# Side-chain chemistry at the interface of a minibinder and a chondroitin proteoglycan 4 domain protein

A surface that mixes apolar patches with long, charged side chains poses a difficult problem: a binder must cover the patches without stranding the charges away from water or a partner. Such a site, on a chondroitin proteoglycan 4 domain-containing protein from Rhabditomorpha, was the target of a 79-residue helical minibinder. All structures and effects on binding described here are a prediction model's presumably reasonable estimates, and none was measured.

Target sequence: MISALLIIFLLPGILAQPRQQDDEKASECLKKCVGPLAKVERSFSYLFNHYEEICDMLETGAFCARKCEKEDMEKFHQYTTFYRIHCVDYEEDLEPHLPCLRKAAKDADSVCKDKCHNKYKIEKKDEKEKQEKKGCLTLECSTVCYFQEFIEECPEAKDALLKLNVGQIHTIALTIHPISFERMTQECRNVHDTDHMKKRMLEGLDN

Starting binder sequence: NYYDELIDFLFFFPNPVIAISSISSVLNSLDDETEKKLEKLSSSEINEIYTLQYLKISDGKMSEEEIKKYFVSLIDEFS

Predicted starting complex, target first:
Amino acid sequence: MISALLIIFLLPGILAQPRQQDDEKASECLKKCVGPLAKVERSFSYLFNHYEEICDMLETGAFCARKCEKEDMEKFHQYTTFYRIHCVDYEEDLEPHLPCLRKAAKDADSVCKDKCHNKYKIEKKDEKEKQEKKGCLTLECSTVCYFQEFIEECPEAKDALLKLNVGQIHTIALTIHPISFERMTQECRNVHDTDHMKKRMLEGLDN
Amino acid sequence: NYYDELIDFLFFFPNPVIAISSISSVLNSLDDETEKKLEKLSSSEINEIYTLQYLKISDGKMSEEEIKKYFVSLIDEFS
């Protein structure tokens, strides 16, 4: 009995080849689909002033990603959460306020980047836990700063922006594996906590 | 600078813990030659590198050494 074991031993390389080829092709498919969005300037000034163009990039990228393997389509979906929140999920809430948000965005970017980018600066000597803590403190700083800067200039956008930001935080929190959530620092659990972040965004404001 | 691009990347992305642990820790471990290559790249190129790094590691299959090696290879490719 030339055994199935000899065939199985000779086949491990064959079984690995399809996976290795599929992983490489999947990487190229995903790279093509995310390319335009990956090159977009990451600022609210650019987002709001190029809103229609960026949302068209998202739609085109989504169509592209449907042609990729399921794993790549899922990565594209996760990668584009920020853009889907603004272009799709909360578009109707956001759209009436775009004229004001466009005008406010340059100053909001300047103020919030200056305030938050170096407040909790990650240093080369920092251990991984401290890097994570500082990164999430920076995210909290930025989220609160942008919300308050935008509603100061665009007070009628308050309810829409609060709804959008809470929705984004909730959507992201749902993607986090429970074990990962348990293991993260408290500062990172905070930025995924909608009640915490809502309180922080509204801190010092009259209703 | 590539640090400001990292902070912007964290804000615009859905899983900051993965991005911090995979990109920030690798940035802190780069040798001087590789860091200088990264410093010469445009904001768009840096953002694309961070995007590709994030997408590669998001499935959780790579070791820390493989993550660093891939990041260095991206910098070399764009240089």

Mutations always refer to the binder. Each design was made from, and compared with, the baseline, meaning the best design up to that point.

## Helices 3 and 4 and the target's lysines

The first design combined E48N and L52K, which were expected to reduce affinity sharply. Position 48 only grazed target Ala38 and Lys39 with either residue. Binder Leu52, however, had rested against target Lys31, and its replacement made no stable contact. Leucine can cover the hydrocarbon stem of a lysine, whereas a second lysine brings a like charge, so L52K was the likelier cause.

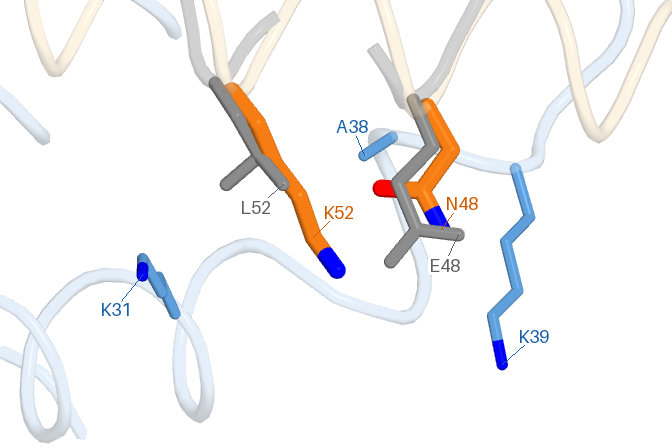
E48N and L52K near target Lys31, Ala38 and Lys39, with old side chains in gray, new ones in orange and target residues in blue. Here and below, any dashes link polar atoms that lie close in one sampled model; the text goes by what most predictions agree on, which may be fewer bonds.

With L10I, E35A and S44E, predicted affinity decreased. Binder positions 10 and 44 had little contact before or after, but Ala35 could not keep the salt bridge from Glu35 to target Lys124. Binder Tyr3 also lost its hold on target Lys121 and Ile122. Either loss may have contributed.

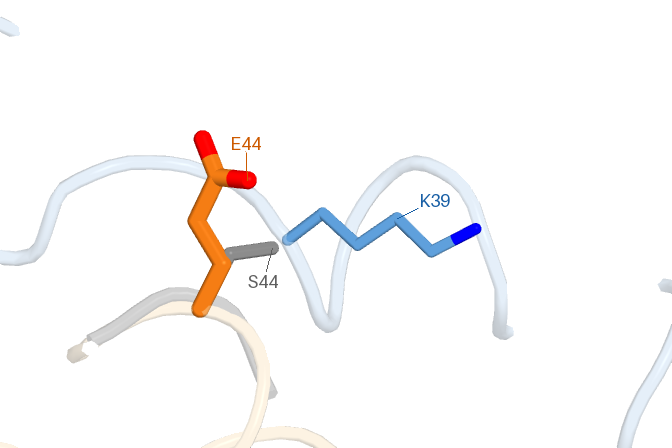
S44E beside target Lys39.

## The position 11 pocket and the flanking charges

The pair F11Y and K56Q was expected to hurt. Binder Phe11, in helix 1, occupied a largely apolar pocket formed by target Phe44, Leu139, Ser142, Thr143 and Tyr146. Tyrosine reached the same residues, and position 56 remained marginal. Burying a hydroxyl may have been costly, and binder Asp4 lost its hydrogen bond to target His117, but the contacts gave no clear explanation.

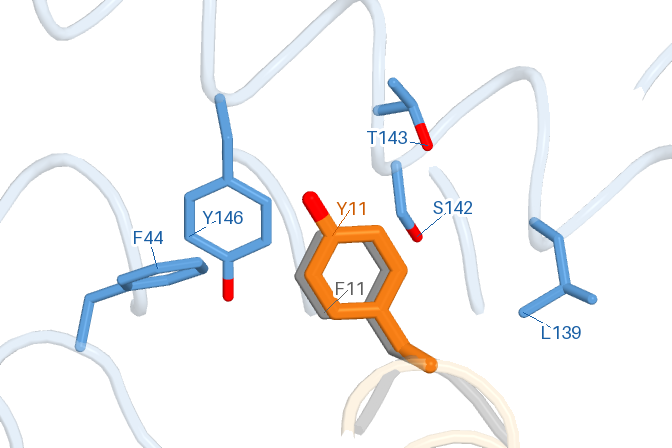
F11Y among target Phe44, Leu139, Ser142, Thr143 and Tyr146.

Predicted affinity also decreased with F11S and N47Y. Serine was too small to fill the pocket and merely brushed target Phe82, Leu139 and Gln168. In helix 4, binder Tyr47 still lay against target Arg42 but lacked the hydrogen bond Asn47 had made to it. The emptied pocket was a plausible cause, though the mutations were not tested separately.

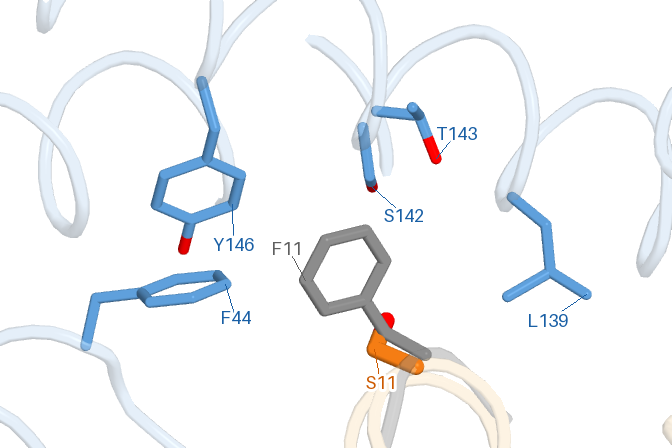
F11S with target Phe44, Leu139, Ser142, Thr143 and Tyr146.

F11L, L55H and E64D together were expected to hurt severely. Binder Leu11 fell short of target Phe44 and Thr143. Binder His55 kept target Leu30 and Tyr79 but gave up Leu55's packing on Val34 and its backbone hydrogen bond to Lys75. Because binder Asp64 preserved the salt bridge to target Lys128, poorer apolar packing seemed the likelier explanation.

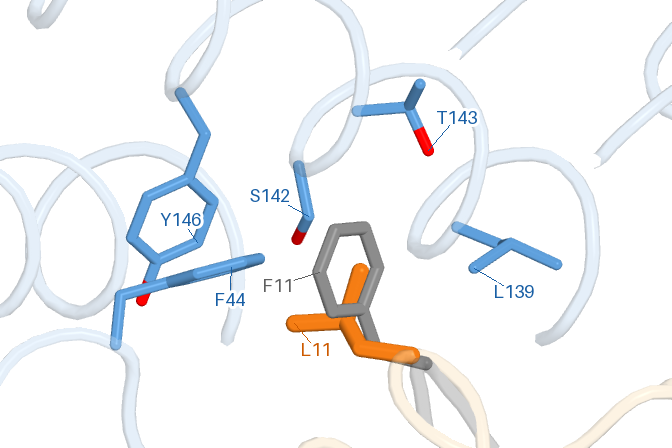
F11L with target Phe44, Leu139, Ser142, Thr143 and Tyr146.

A large decrease in predicted affinity followed E35D, D59T and E64K. Binder Asp35 still paired with target Lys124. Thr59 shed an unfavorable approach to target Glu71 but also the salt bridge to Lys75, and the charge reversal at binder position 64 broke the bridge to target Lys128. This suggested that acidic groups suited the lysine-rich rim. The starting design remained the baseline.

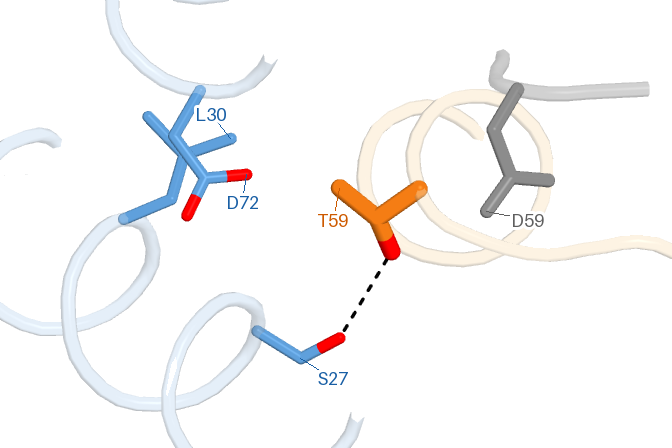
D59T near target Ser27, Leu30 and Asp72, with the old binder laid onto the new pose.

## The surface around target Arg42 and Tyr79

The combination of F13N and I18E was expected to enhance affinity. Binder Phe13, in the loop after helix 1, had packed against target Arg42 and Tyr79, while the smaller asparagine only skimmed Tyr79. Position 18 had no stable contact with either residue. Binder Tyr54 now settled against target Tyr79, perhaps because removing the ring made room, although the contacts did not establish which mutation helped. Both were carried into the new baseline.

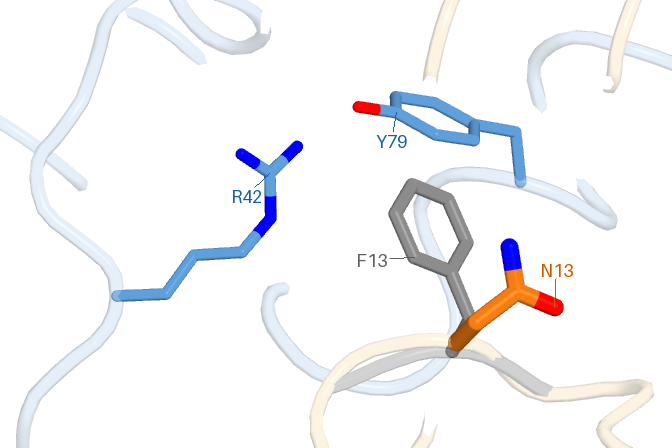
F13N beside target Arg42 and Tyr79.

Introducing D8H, F12W and N47W was expected to reduce affinity. The binder's new tryptophans reached further, Trp12 to target Phe44 and Trp47 to Val40 and Glu41. Binder His8 bonded to the backbone of target Arg42 but forfeited Asp8's salt bridge to Lys113 and hydrogen bond to His117. Position 47 also lost its hydrogen bond to target Arg42. The added packing apparently did not repay these polar losses.

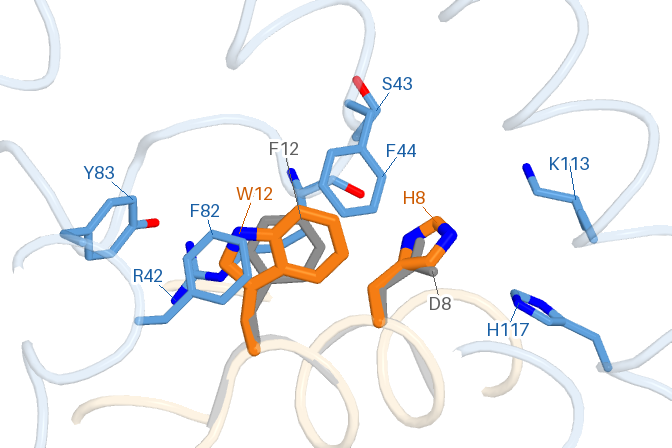
F12W and D8H with target Arg42, Ser43, Phe44, Phe82, Tyr83, Lys113 and His117.

For D4K, D32E and T51K, predicted affinity decreased steeply, and the binder could no longer be placed reliably. In the baseline, binder Asp4 had bonded to target His117, and Asp32 had been peripheral. Binder Thr51 had fitted against target Ala38 and Tyr79, hydrogen bonding to Arg42 and Tyr79. A long cation there could have been both crowded and repelled, but no dependable structure was available to check this.

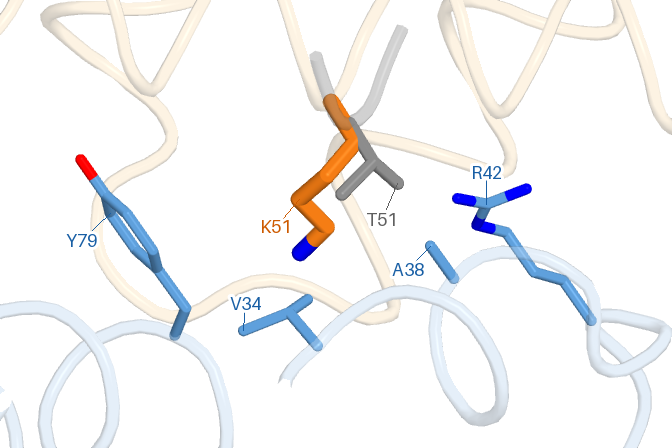
T51K with target Val34, Ala38, Arg42 and Tyr79.

## Helix 2 and the neighboring pocket

The design carrying I20M, N28H and Y54F was expected to hurt. Binder Met20 lost contact with target Gln131, and His28 exchanged a hydrogen bond to the backbone of target Glu123 for bonds to those of Lys124 and Asp126. Binder Phe54 stayed on target Tyr79 but lacked the hydroxyl that had bonded to Gln78. The whole binder shifted, which made the cause hard to assign.

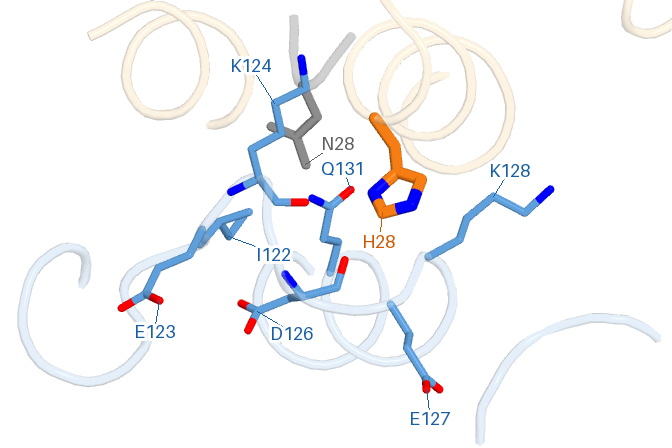
N28H with target Ile122, Glu123, Lys124, Asp126, Glu127, Lys128 and Gln131.

Predicted affinity increased with N15V, S24F and M62S. Binder Ser24 had offered a hydrogen bond to target Gln131, whereas phenylalanine spread across Ile122, Lys128, Gln131 and Glu132. The stems of such polar residues can form an apolar bed for a ring. Nearby, binder Asp4 traded its hydrogen bond to target His117 for packing and gained a salt bridge to Lys121. Neither Val15 nor Ser62 held a stable contact, making S24F the likeliest contributor, though it was not isolated. All three mutations entered the baseline.

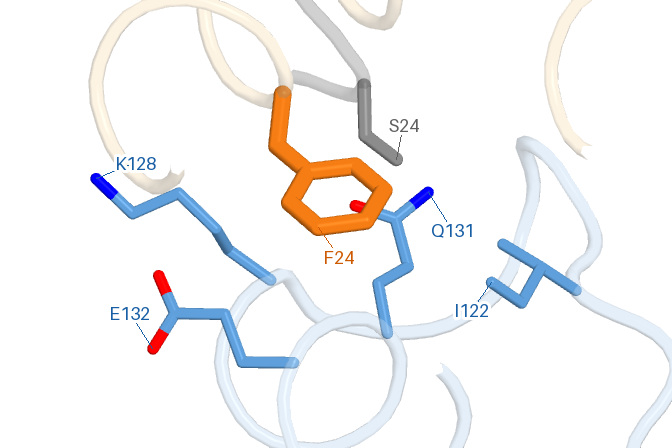
S24F with target Ile122, Lys128, Gln131 and Glu132.

F11M, E18K and N47F left predicted affinity essentially unchanged. Binder Met11 retained only target Leu139 and Ser142 from the pocket, Lys18 lost the hydrogen bond that Glu18 now made to target Ser180, and Phe47 lay on Arg42 as asparagine had. The contacts did not explain this tolerance, but it showed that a ring at position 11 was not indispensable in this setting. The baseline was kept.

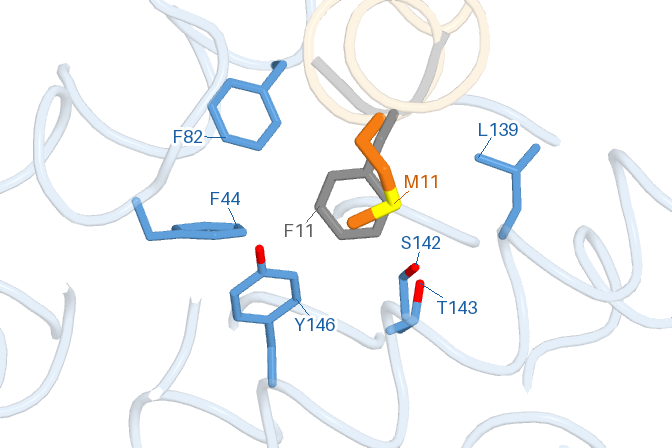
F11M with target Phe44, Phe82, Leu139, Ser142, Thr143 and Tyr146.

## Position 55 and the start of helix 1

Y3Q with L55E was expected to reduce affinity greatly. Binder Tyr3 had covered target Ile122 and Lys124, while glutamine scarcely reached Ile122. Binder Leu55 now rested on target Leu30 and Lys31. Glutamate kept Leu30 and formed a salt bridge with Lys75, but it also approached the like charge of Asp72. The new ion pair apparently could not offset this repulsion and the looser packing of helix 1.

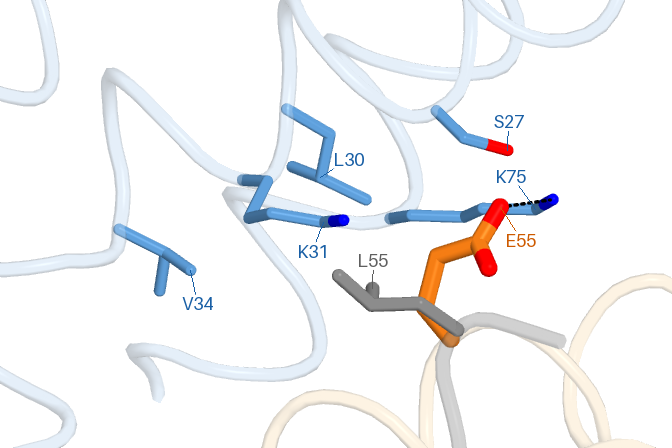
L55E with target Ser27, Leu30, Lys31, Val34 and Lys75.

Predicted affinity again decreased sharply with Y3Q, F12Y and L55Y. Binder Gln3 made only glancing contacts, and Tyr55 moved from target Leu30 and Lys31 to Val34 and Tyr79. Binder Tyr12 kept its packing and added a hydrogen bond to the backbone of target Phe44. Both designs containing Y3Q lost the bridge from binder Asp4 to target Lys121, hinting that Tyr3 steadied this end of the helix.

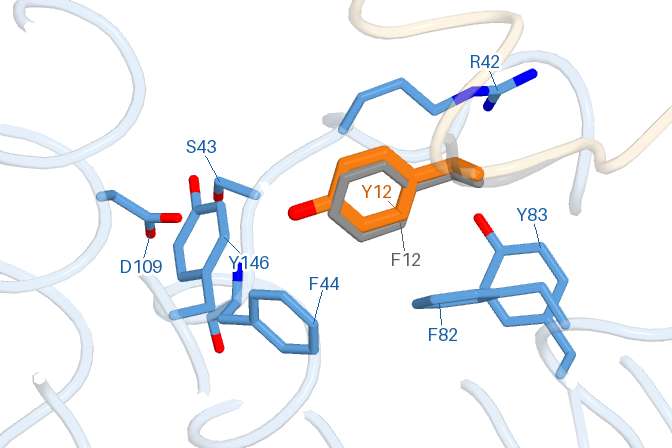
F12Y with target Arg42, Ser43, Phe44, Phe82, Tyr83, Asp109 and Tyr146.

N28Q, E48L and L55Y were together expected to hurt. Binder Gln28 kept the hydrogen bond to target Gln131 and added another to the backbone of Asp126, while Tyr55 spanned target Leu30, Val34, Lys75 and Tyr79. However, binder positions 55, 48 and 24 withdrew from target Lys31, Lys39 and Lys128, respectively. The new contacts may therefore have displaced better ones.

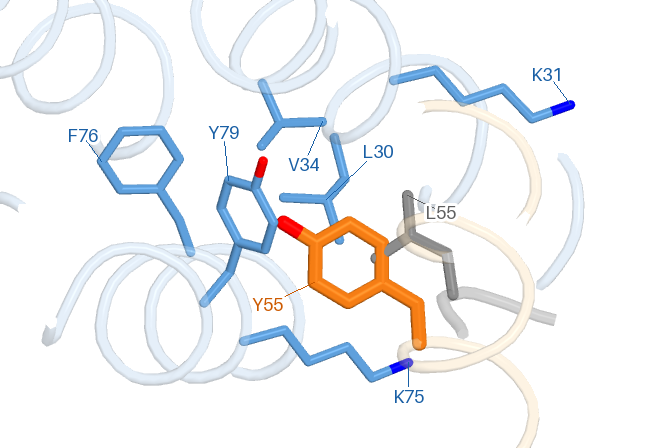
L55Y with target Leu30, Lys31, Val34, Lys75, Phe76 and Tyr79.

The set I7M, S25L and L55R was expected to hurt considerably. Binder Met7 lost Ile7's contacts with target His117 and Leu139, and Leu25 could not reproduce Ser25's hydrogen bond to target Lys128. Binder Arg55 left target Leu30 and hardly met Lys31, a poor chemical match for another cation. Any of these changes could have contributed.

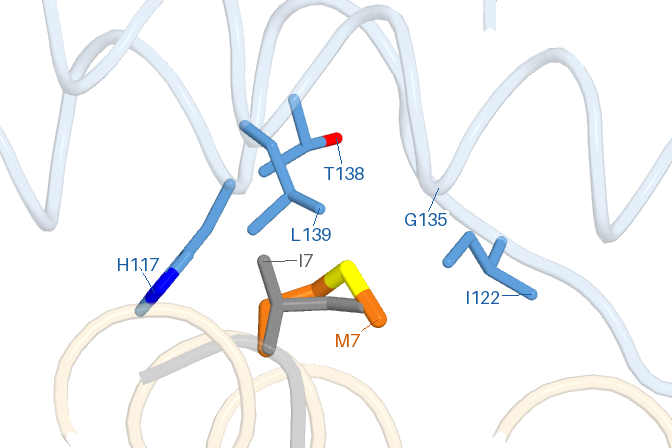
I7M with target His117, Ile122, Gly135, Thr138 and Leu139.

## The interface as a whole

The best design carried F13N, N15V, I18E, S24F and M62S. Its interface was modelled with confidence, and its predicted affinity was far above that of the starting design.

Final binder sequence: NYYDELIDFLFFNPVPVEAISSIFSVLNSLDDETEKKLEKLSSSEINEIYTLQYLKISDGKSSEEEIKKYFVSLIDEFS

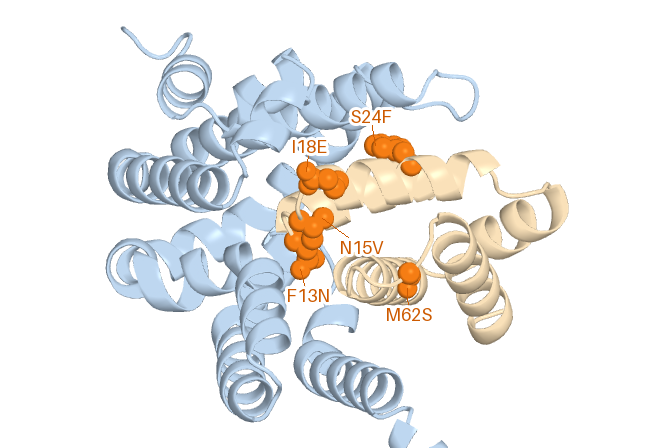
The final complex, with the target in pale blue, the binder in pale orange and side chains that differ from the start as orange spheres.

Because mutations came in groups, preferences at single positions remained inferences. The predictions favored an apolar face on binder helix 1: Tyr3 and Ile7 against target Ile122, Phe12 against target Arg42, Phe44 and Phe82, and Phe11 in the pocket by target Leu139, where methionine was also tolerated. They favored a ring at binder position 24 over the target's Ile122 and Gln131 patch, and a small polar residue at position 13, where asparagine ultimately bonded to target Arg42 and the backbone of Tyr79.

On binder helix 4, they favored compact Thr51 and the hydroxyl-bearing Tyr54 against target Tyr79, with leucines at 52 and 55 against target Lys31. Every design that replaced Leu55, whether with a charged or an aromatic residue, was predicted to bind less well. Around the rim, acids at binder positions 4, 8 and 35 matched target Lys121, Lys113 and Lys124, and those at 59 and 64 appeared worth retaining. The predictions argued against bringing positive charges toward this basic surface, emptying the position 11 pocket, or adding bulk at the expense of existing salt bridges and hydrogen bonds.